The target is slr1840, an uncharacterized protein from Synechocystis sp. The site considered here combines loops with neighbouring helix and strand residues.

Target sequence: MRQILIAPDSFKGTLSAGEVCQIALDVLAPEFDCVAHPLADGGEGTLEAIANNLDGQWQTVRVQGPLPDQTVDACYLWLPQEETAVIEMARASGLPLVPVGEHNPEIATSYGTGELITHAARRGAKQIQLAIGGSATNDAGLGLLMALGWQFLDSQGQSVGWGGQALGKVAEIIPPVLNAFPQVTVLCDVTNPFYGANGAAQVYAPQKGADPAMVQRLDQGLRHFARVVREFDGFEINFPRAGAAGGMGGGVAWALETKIESGFTAIAKLTQLEQAMAGCDLVITGEGCFDHQSPQGKVVGGVLELAKKINKPAIIVAGQCQLSQTVLPNVLKIFSLVGPDMPLEKALQHPQTALKKRLVQVKQYLIQSQN

Starting minibinder, 113 residues: SDEVEELAHAIKYLAKMISSIARILRMRGDKDAADKLRELAERIRDLAEKFEETGNPEYLKQAAELVEEVAELIDEVLEKAEKTGDPKLAKDAEEIAEEIELLAERLEELAEK

Backbone model:
């Protein structure tokens, strides 16, 4: 019988990628051989999607939160067979952890994310996948690096402290000796450079609570830090993607010799999506996209691009979809959850029912195409 | 390509550790040793980047020669740290010497392939 790969993103706000897969299995598996492969793009649901594909162990660690007086219990995913830890920065240093009236990227620290990395390294990780979306910080990873043993000193030989306000004070850098340190890969989809008009401070600090004067101070701090790094070992920190997560992309690339990959690409590699797809006759993918004005998400786009590359036909199931089949020649059909028999409000209130109804139609379509 | 990336990462990180020792030596007034180590660290890093970009083992061989030169200087630093009773410098020098030894073993294994 035909083998079908079920490789969706979450339907954000309604269904996890794992729930989408389970509903598809319940509808399609009696007639077809289905393989669940839930996905994510490095943002919401990333650890859960990986945990559904691989045998992982959740690790909960009490770490420093984004505010200096704050501790949080943050979790990451340990994958012992892959010798890999998957860490979401936002669980330790994320903006949602900060009360709305207290957003301040000049004081917010990434130290807790460094504590998660230390814990994973001690557990035996040889690889770390670090998702950096949703940060509260503009400290270029200074806090993270201090947790790993890096010292950043001012002109008086004293620690510069935490937060974006510390960047302009850095005069001296003293790295730790890190034996057998894991290789860190940063999951990042933005292209912003470290500083400047399109840099971390100018573009992202306002949503983290910075007023215009603070944005200017943060940008000047990043420029100063870039100069100090260049003087230290010649590294040019102001490259595309370096501005992600308040300069974290640049800071850890410099300090830890990390690579930066797209979230989808890294997750697809880790979960062996290409191998799973090569073993199937058809791919079903989808996303929640209930706003008809939104473009196609990175998961659906990445799945379809891979399916095209290895000549696999695809079906899309989405909340609403604006792409036509003529743009994507390997797409057999597109099913929208929203339609005349399922108005938007009803689909949002009953997403499981709406998805099940469309998957029954997918099933009928596939049976009829077999003759 | 995973072996290339892992080895390049190890070499680049060794260069950062060498730079740390060079800075300590400069702060203590040993400017000649500090300048030599800093220059070697920069050259080692450049070769590691070229090796990572190209996979060309000639860059790796050149980096290995510089790492041996660093090993000789680190032995002198260790000897000096023991004579002056500087336990922090001695510990840092010993840790770098251990990393050099591990790296040399990996380089020999790859050279036989």
């Amino acid at each position: 019988m035909r083998q079908i790969l079920i490789a969706p993103d979450s339907f954000k706000g309604t269904l996890s990628a794992g729930e989408v897969c389970q509903i598809a299995l319940d509808v399609l598996a009696p007639e077809f051989d289905c393989v669940a492969h839930p996905l994510a793009d490095g943002g919401e649901g990333t650890l859960e999607a990986i945990a559904n594909n691989l045998d992982g162990q959740w690790q909960t660690v009490r770490v420093q939160g984004p505010l200096p007086d704050q501790t949080v219990d943050a979790c990451y995913l340990w994958l012992p067979q892959e010798e890999t830890a998957v860490i979401e920065m936002a669980r330790a240093s994320g903006l949602p952890l900060v009360p709305v009236g207290e957003h301040n990227p000049e004081i917010a620290t990434s130290y807790g994310t460094g504590e998660l990395i230390t814990h994973a390294a001690r557990r035996g990780a040889k690889q770390i996948q670090l998702a950096i979306g949703g940060s509260a910080t503009n400290d270029a990873g200074l806090g993270l690096l201090m947790a790993l043993g890096w010292q950043f000193l001012d002109s008086q030989g004293q620690s510069v402290g935490w937060g974006g306000q510390a960047l302009g004070k850095v005069a001296e850098i003293i790295p730790p000796v890190l034996n057998a340190f894991p290789q860190v890969t940063v999951l990042c989809d933005v292209t912003n450079p470290f500083y400047g008009a399109n840099g971390a401070a100018q573009v992202y600090a306002p949503q983290k609570g910075a007023d215009p004067a603070m944005v200017q101070r943060l940008d000047q701090g990043l420029r100063h830090f870039a100069r100090v790094v260049r003087e230290f070992d010649g590294f040019e920190i102001n490259f595309p993607r370096a501005g992600a997560a308040g300069g974290m992309g640049g800071g850890v690339a410099w300090a830890l010799e990390t690579k930066i990959e797209s979230g989808f690409t890294a997750i697809a590699k880790l979960t062996q999506l290409e191998q799973a797809m090569a073993g199937c006759d058809l791919v079903i993918t989808g996303e929640g996209c209930f706003d008809h004005q939104s473009p196609q998400g990175k998961v659906v786009g990445g799945v379809l691009e891979l399916a095209k590359k290895i000549n696999k036909p695809a079906i899309i199931v989405a909340g609403q979809c604006q792409l036509s089949q003529t743009v994507l020649p390997n797409v057999l059909k597109i099913f929208s959850l929203v339609g005349p028999d399922m108005p938007l409000e009803k689909a949002l209130q009953h997403p499981q029912t709406a998805l099940k109804k469309r998957l029954v139609q997918v099933k009928q379509y596939l049976i009829q195409s077999q003759n | 390509s995973d072996e290339v990336e892992e080895l390049a990462h190890a070499i680049k990180y060794l260069a950062k550790m060498i730079s740390s020792i060079a800075r300590i030596l400069r702060m203590r007034g040993d400017k000649d040793a500090a300048d030599k180590l800093r220059e070697l660290a920069e050259r080692i890093r450049d070769l590691a980047e070229k090796f990572e970009e190209t996979g060309n083992p000639e860059y790796l061989k050149q980096a290995a020669e510089l790492v041996e030169e660093v090993a000789e200087l680190i032995d002198e630093v260790l000897e000096k740290a023991e004579k002056t009773g500087d336990p922090k410098l001695a510990k840092d020098a010993e840790e770098i010497a251990e990393e050099i030894e591990l790296l040399a073993e990996r380089l020999e294994e790859l050279a036989e392939k």

All structures and outcomes below are predictions from a structural model, unverified by experiment. The starting binder has no reliable placement on the target. Each variant mutates the working design, meaning the best binder so far.

## Variant 1

p.Glu99Val replaces an acid on binder helix 4 whose contacts are unknown. In terms of binding the target, it presumably makes the binder inferior to the working design. Neither version docks reliably, so contacts cannot explain the result, and the start is retained.

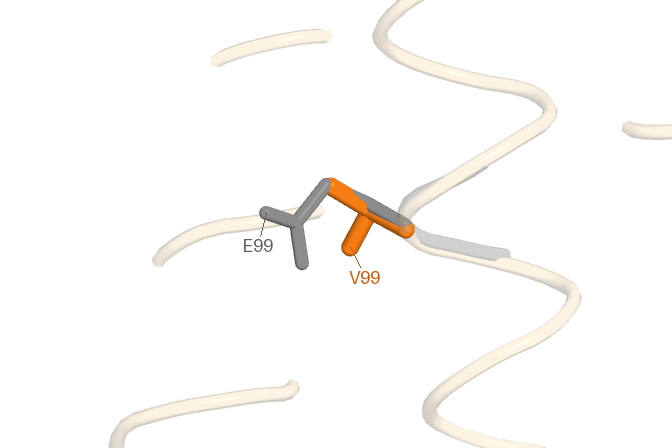
p.Glu99Val, with the old binder overlaid on the new pose, shows the old side chain in gray and the new in orange, with no target residue (blue elsewhere) near enough to draw. Dashes in these pictures mark polar contacts in a single prediction; the description keeps to bonds found in a majority of the models.

## Variant 2

p.His9Met + p.Tyr13Leu changes two helix 1 residues, also without assignable partners. The model expects binding to fall. The placement stays uncertain, offering no explanation, and both mutations are dropped.

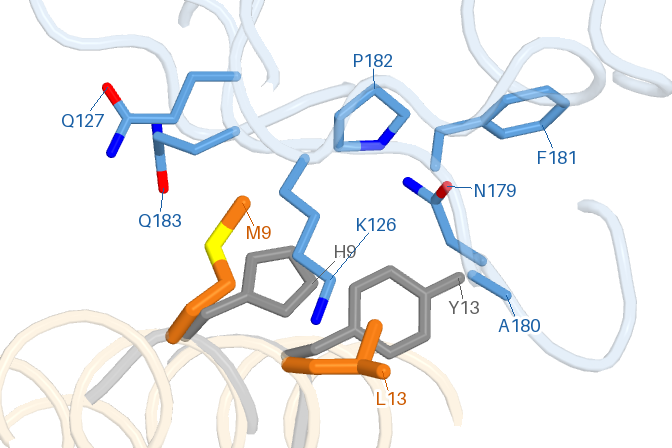
p.His9Met + p.Tyr13Leu is overlaid on the new pose near target Lys126, Gln127 and Asn179 through Gln183.

## Variant 3

p.Met27Lys + p.Leu102Glu puts charges in place of two hydrophobic residues, on helices 1 and 4, with no defined contacts. Predicted affinity shows a large improvement over the working design. The binder now docks convincingly, its Lys27 forming a salt bridge with target Glu172, while its Glu102 has no consistent partner. The bridge may help locate helix 1, and a polar position 102 may also matter, but this pair cannot separate the two. Both are kept.

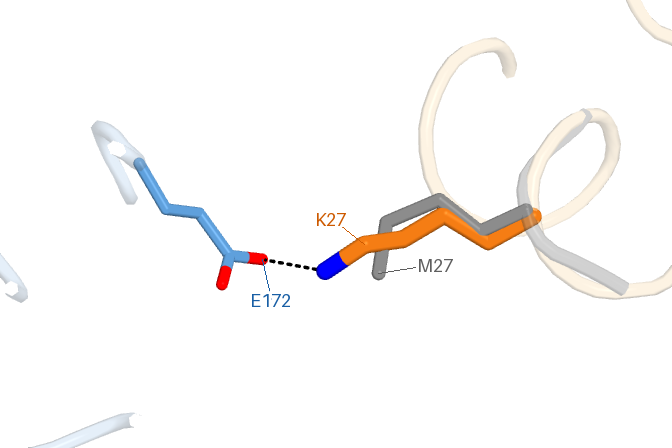
p.Met27Lys is overlaid on the new pose beside target Glu172.

## Variant 4

p.Lys16Met + p.Glu102Leu removes two charges. Binder Lys16 lies against target Trp150, Ala255 and Glu257, forms salt bridges with Asp233 and Glu257, and hydrogen-bonds to the Trp254 backbone; binder Glu102 has no lasting contact. Modelled binding is much lower. The defined placement disappears, plausibly because methionine cannot reproduce lysine's polar bonds, though binder Leu102 could contribute. Neither is kept.

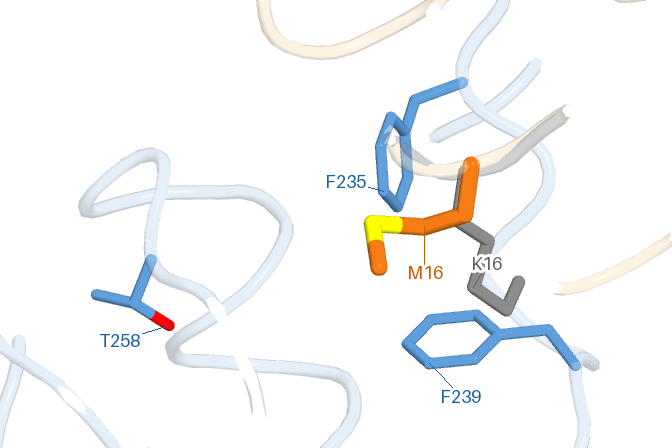
p.Lys16Met is overlaid on the new pose near target Phe235, Phe239 and Thr258.

## Variant 5

p.Met17Phe + p.Glu95Met alters two residues resting on target Val177. Here the prediction is that binding stays about flat. Binder Phe17 reaches target Pro175, Val177 and Leu178, while binder Met95 has no regular partner. Elsewhere, binder Glu5 and Glu6 gain contacts and Arg38 loses a hydrogen bond. Gains and losses may cancel, and the working design stands.

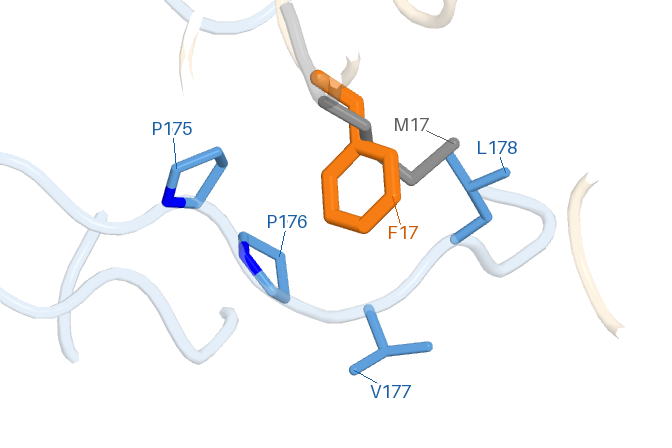
p.Met17Phe is shown with target Pro175 through Leu178.

## Variant 6

In p.Ser20Leu + p.Arg23Asn, the outgoing serine touches target Pro175, and the arginine meets target Phe232 and bonds to the Glu231 backbone. The pair probably makes the binder inferior in predicted binding. Binder Leu20 adds target Phe232 and Asp233, and binder Asn23 bonds to the target Phe232 backbone, but binder Lys12 and Lys16 each lose some packing. That disturbance, or the lost positive charge, may outweigh the gains. The pair is dropped.

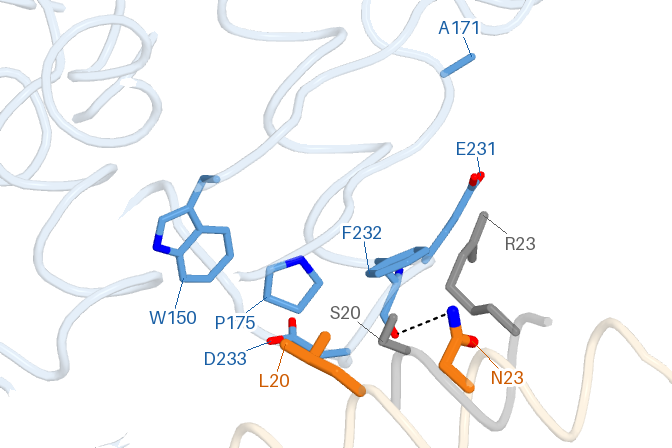
p.Ser20Leu + p.Arg23Asn is shown with target Pro175, Glu231, Phe232 and Asp233.

## Variant 7

p.Ser20Tyr + p.Glu99Phe replaces the serine beside target Pro175 and a glutamate that only grazes target Val177, Leu178 and Asn179. The model expects binding to rise sharply. Binder Tyr20 covers target Ile174, Pro175 and Phe232, and binder Phe99 rests against target Asn179. The rings likely bury surface that serine and glutamate leave open, though their shares are unknown. Both carry forward.

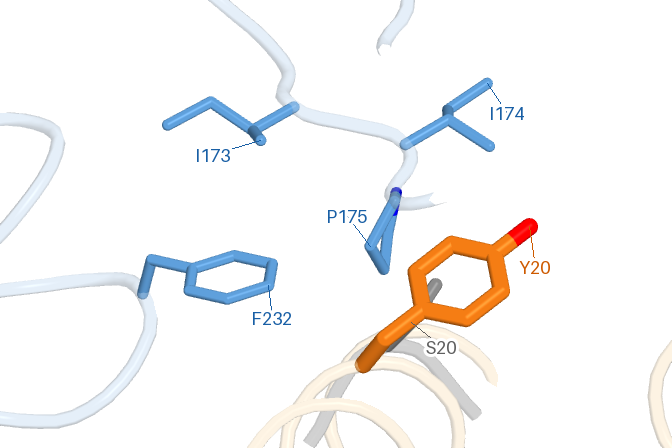
p.Ser20Tyr is shown with target Ile173, Ile174, Pro175 and Phe232.

## Variant 8

p.His9Phe + p.Lys16Val changes helix 1. The histidine contacts target Gln183 and Glu257 and bonds to the Leu256 backbone; the lysine has its earlier partners plus target Phe232. Predicted affinity shows a steep decline from the working design. No reliable docking remains, perhaps because neither new side chain can form hydrogen bonds or salt bridges. Both are discarded.

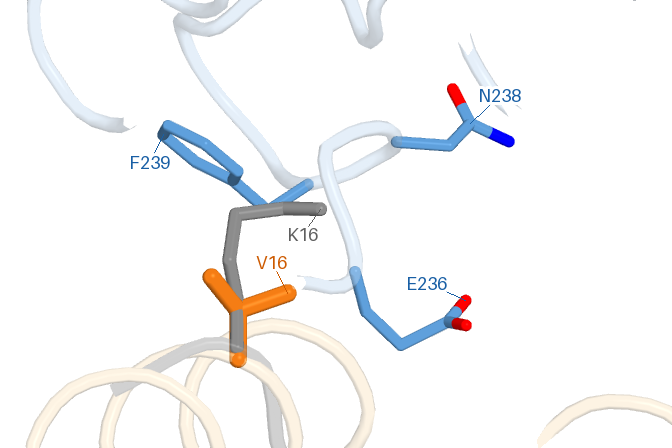
p.Lys16Val is overlaid on the new pose near target Glu236, Asn238 and Phe239.

## Variant 9

p.Lys12Gln neutralizes a helix 1 lysine lying against target Glu257. Computed binding is far lower. This mutation alone leaves the placement unresolved, suggesting that positive charge matters beside this acidic part of the target. The lysine stays.

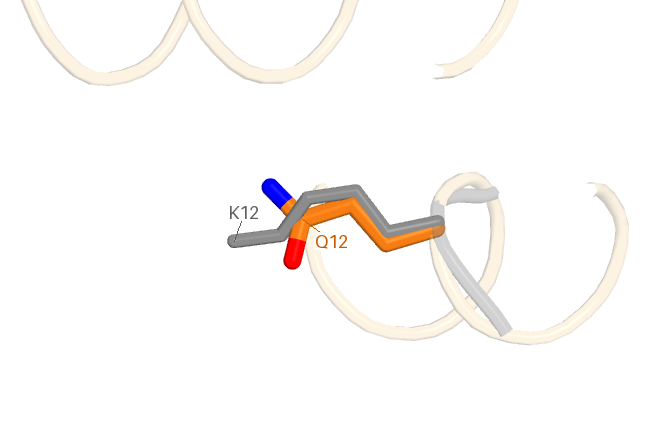
p.Lys12Gln is overlaid on the new pose, with no target residue near enough to draw.

## Variant 10

In p.His9Arg + p.Met17Leu + p.Ile96Leu, the histidine meets target Gln183, Leu256 and Glu257, the methionine rests on target Val177, and the isoleucine brushes that valine. The model's call is that binding is up. Binder Arg9 retains target Gln183 and Glu257 but moves its backbone hydrogen bond to Phe181. Binder Leu17 spans target Pro175 and Val177, while binder Leu96 has no persistent contact. Arginine's reach and charge, or the broader packing at position 17, may be responsible. All three are adopted.

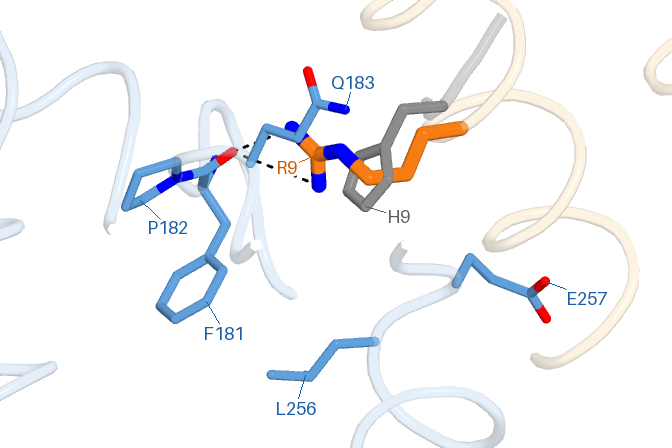
p.His9Arg is shown with target Phe181, Gln183, Leu256 and Glu257.

## Variant 11

p.Lys16Val + p.Glu102Leu replaces the lysine bridging target Asp233 and Glu257, and a glutamate now hydrogen-bonded to target Asn179. In predicted binding, the pair makes the binder far inferior to the working design. Docking becomes uncertain, and either loss of polar bonding could be the cause. Neither mutation is retained.

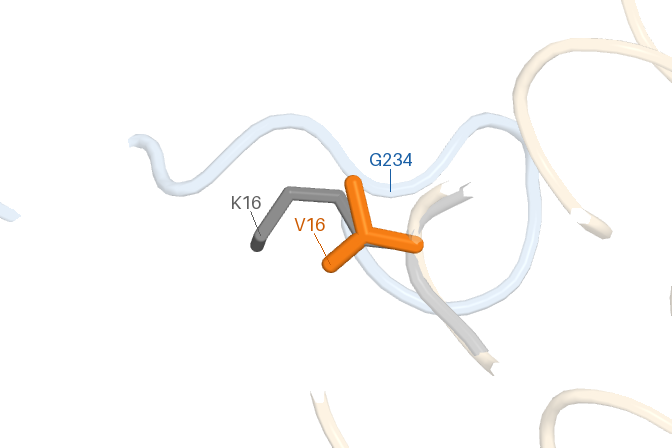
p.Lys16Val is overlaid on the new pose near target Gly234.

## Variant 12

p.Ser19Val enlarges a helix 1 residue that skims target Phe232 and Asp233. The model expects binding to hold. Valine sits against both, and binder Arg38 gains a bond to the target Glu231 backbone, but these additions apparently count for little. Serine stays.

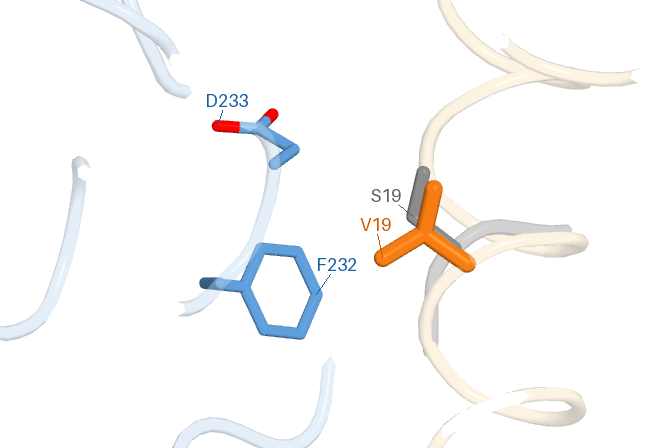
p.Ser19Val is shown with target Phe232 and Asp233.

## Variant 13

p.Ser19Tyr + p.Asp92Tyr changes that same serine and a helix 4 aspartate with no stable partner. Predicted affinity improves over the working design. Binder Tyr19 lies on target Phe232 and Asp233, while binder Tyr92 meets target Val177 and bonds to the Pro175 backbone. Binder Phe99 also gains target Leu178, although binder Lys16 loses its bridge to target Glu257. Broader coverage by one or both rings likely outweighs that loss, and both are kept.

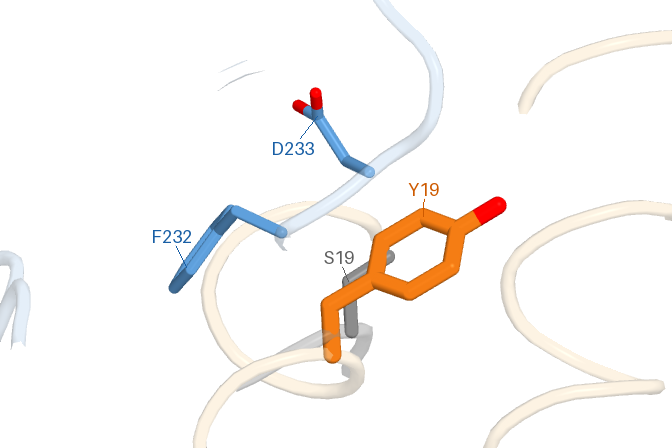
p.Ser19Tyr is shown with target Phe232 and Asp233.

## Variant 14

In p.Tyr13Ala + p.Leu17Ile, the tyrosine touches target Trp150 and Leu178 and bonds to the Pro176 backbone, and the leucine covers target Pro175 and Val177. Modelled binding is roughly steady. Isoleucine preserves leucine's contacts, while alanine scarcely reaches target Leu178. Binder Lys16 regains its bridge to target Glu257 and binder Arg23 bonds to the target Ala171 backbone, possibly compensating for the missing ring. The working design is unchanged.

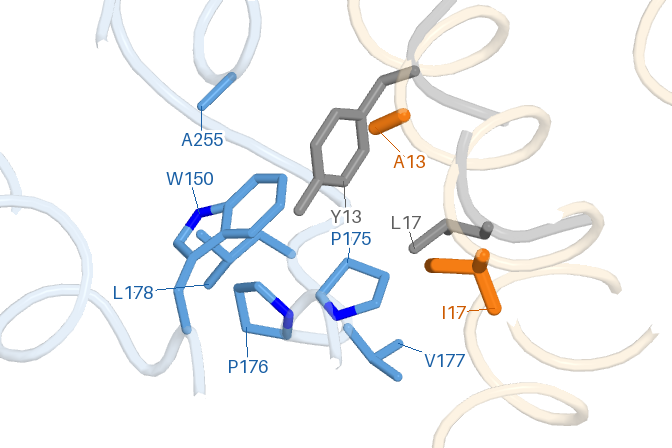
p.Tyr13Ala + p.Leu17Ile is shown with target Trp150, Pro175 through Leu178, and Ala255.

## Variant 15

p.Lys16Val + p.Tyr92Asp replaces the lysine held among target Trp150, Phe232, Asp233, Trp254 and Ala255, and the tyrosine at target Pro175 and Val177. The model's call is that binding is sharply down. The binder has no dependable placement, as in every variant lacking its Lys16, though losing the tyrosine may add to the effect. Both mutations are rejected.

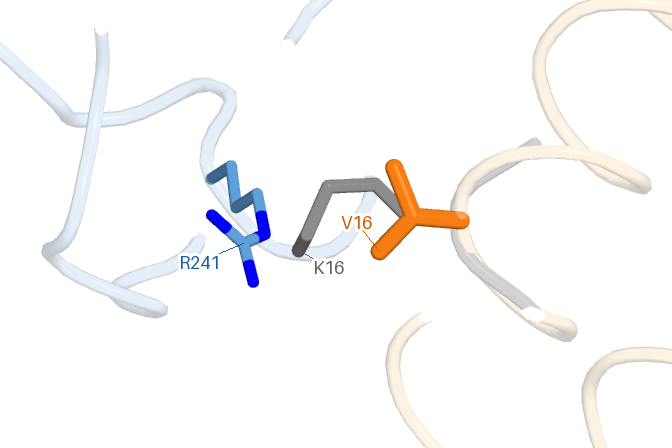
p.Lys16Val is overlaid on the new pose near target Arg241.

## Variant 16

p.Lys12Asp + p.Glu102Ser changes a lysine now salt-bridged to target Glu257 and the glutamate bonded to target Asn179. The pair is predicted to leave binding far inferior to that of the working design. No clear docking survives. Aspartate would likely repel target Glu257, and serine may be too short to reach target Asn179. Neither is kept.

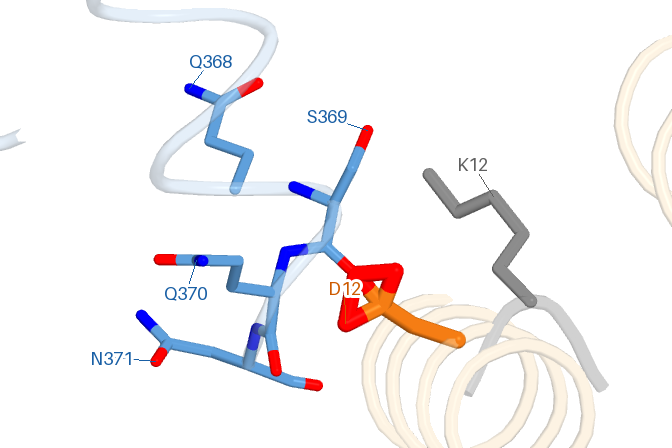
p.Lys12Asp is overlaid on the new pose near target Gln368 through Asn371.

## What the predictions favor

The best design is variant 13, with a confidently modelled interface and far better predicted binding than the start. It carries p.His9Arg + p.Met17Leu + p.Ser19Tyr + p.Ser20Tyr + p.Met27Lys + p.Asp92Tyr + p.Ile96Leu + p.Glu99Phe + p.Leu102Glu.

Final sequence: SDEVEELARAIKYLAKLIYYIARILRKRGDKDAADKLRELAERIRDLAEKFEETGNPEYLKQAAELVEEVAELIDEVLEKAEKTGDPKLAKYAEELAEFIEELAERLEELAEK

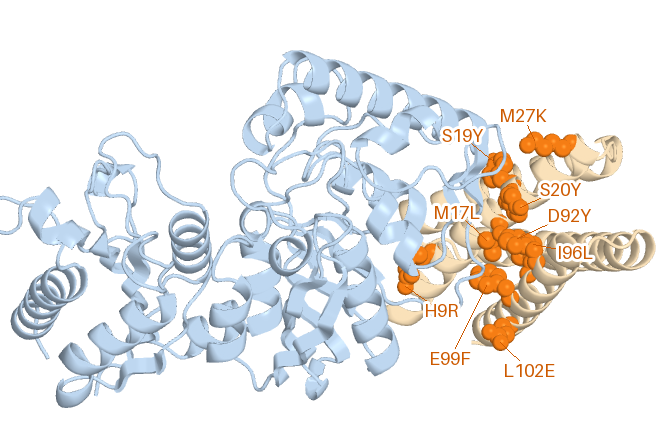
The final complex shows the target in pale blue and the binder in pale orange, with side chains that differ from the start as orange spheres.

The predictions favor positive charges along binder helix 1 facing the target's acids: Lys12 toward Glu257, Lys16 toward Asp233, and Arg23 and Lys27 toward Glu172. Binder Arg9, along with Arg38 and Arg45 on helix 2, adds hydrogen bonds to the target backbone.

They also favor hydrophobic and aromatic cover over target Ile174 through Asn179 and Phe232, supplied by binder Leu17, Tyr19, Tyr20, Tyr92 and Phe99, with binder Glu102 bonding to target Asn179. These residues arrive in combinations, so none earns sole credit. Binder positions 13 and 17 appear more tolerant of change.

The clearest thing to avoid is removing the positive charge at binder position 12. Hydrophobic replacements for binder Lys16 and loss of Glu102 also consistently accompany large predicted declines, although neither is tested alone.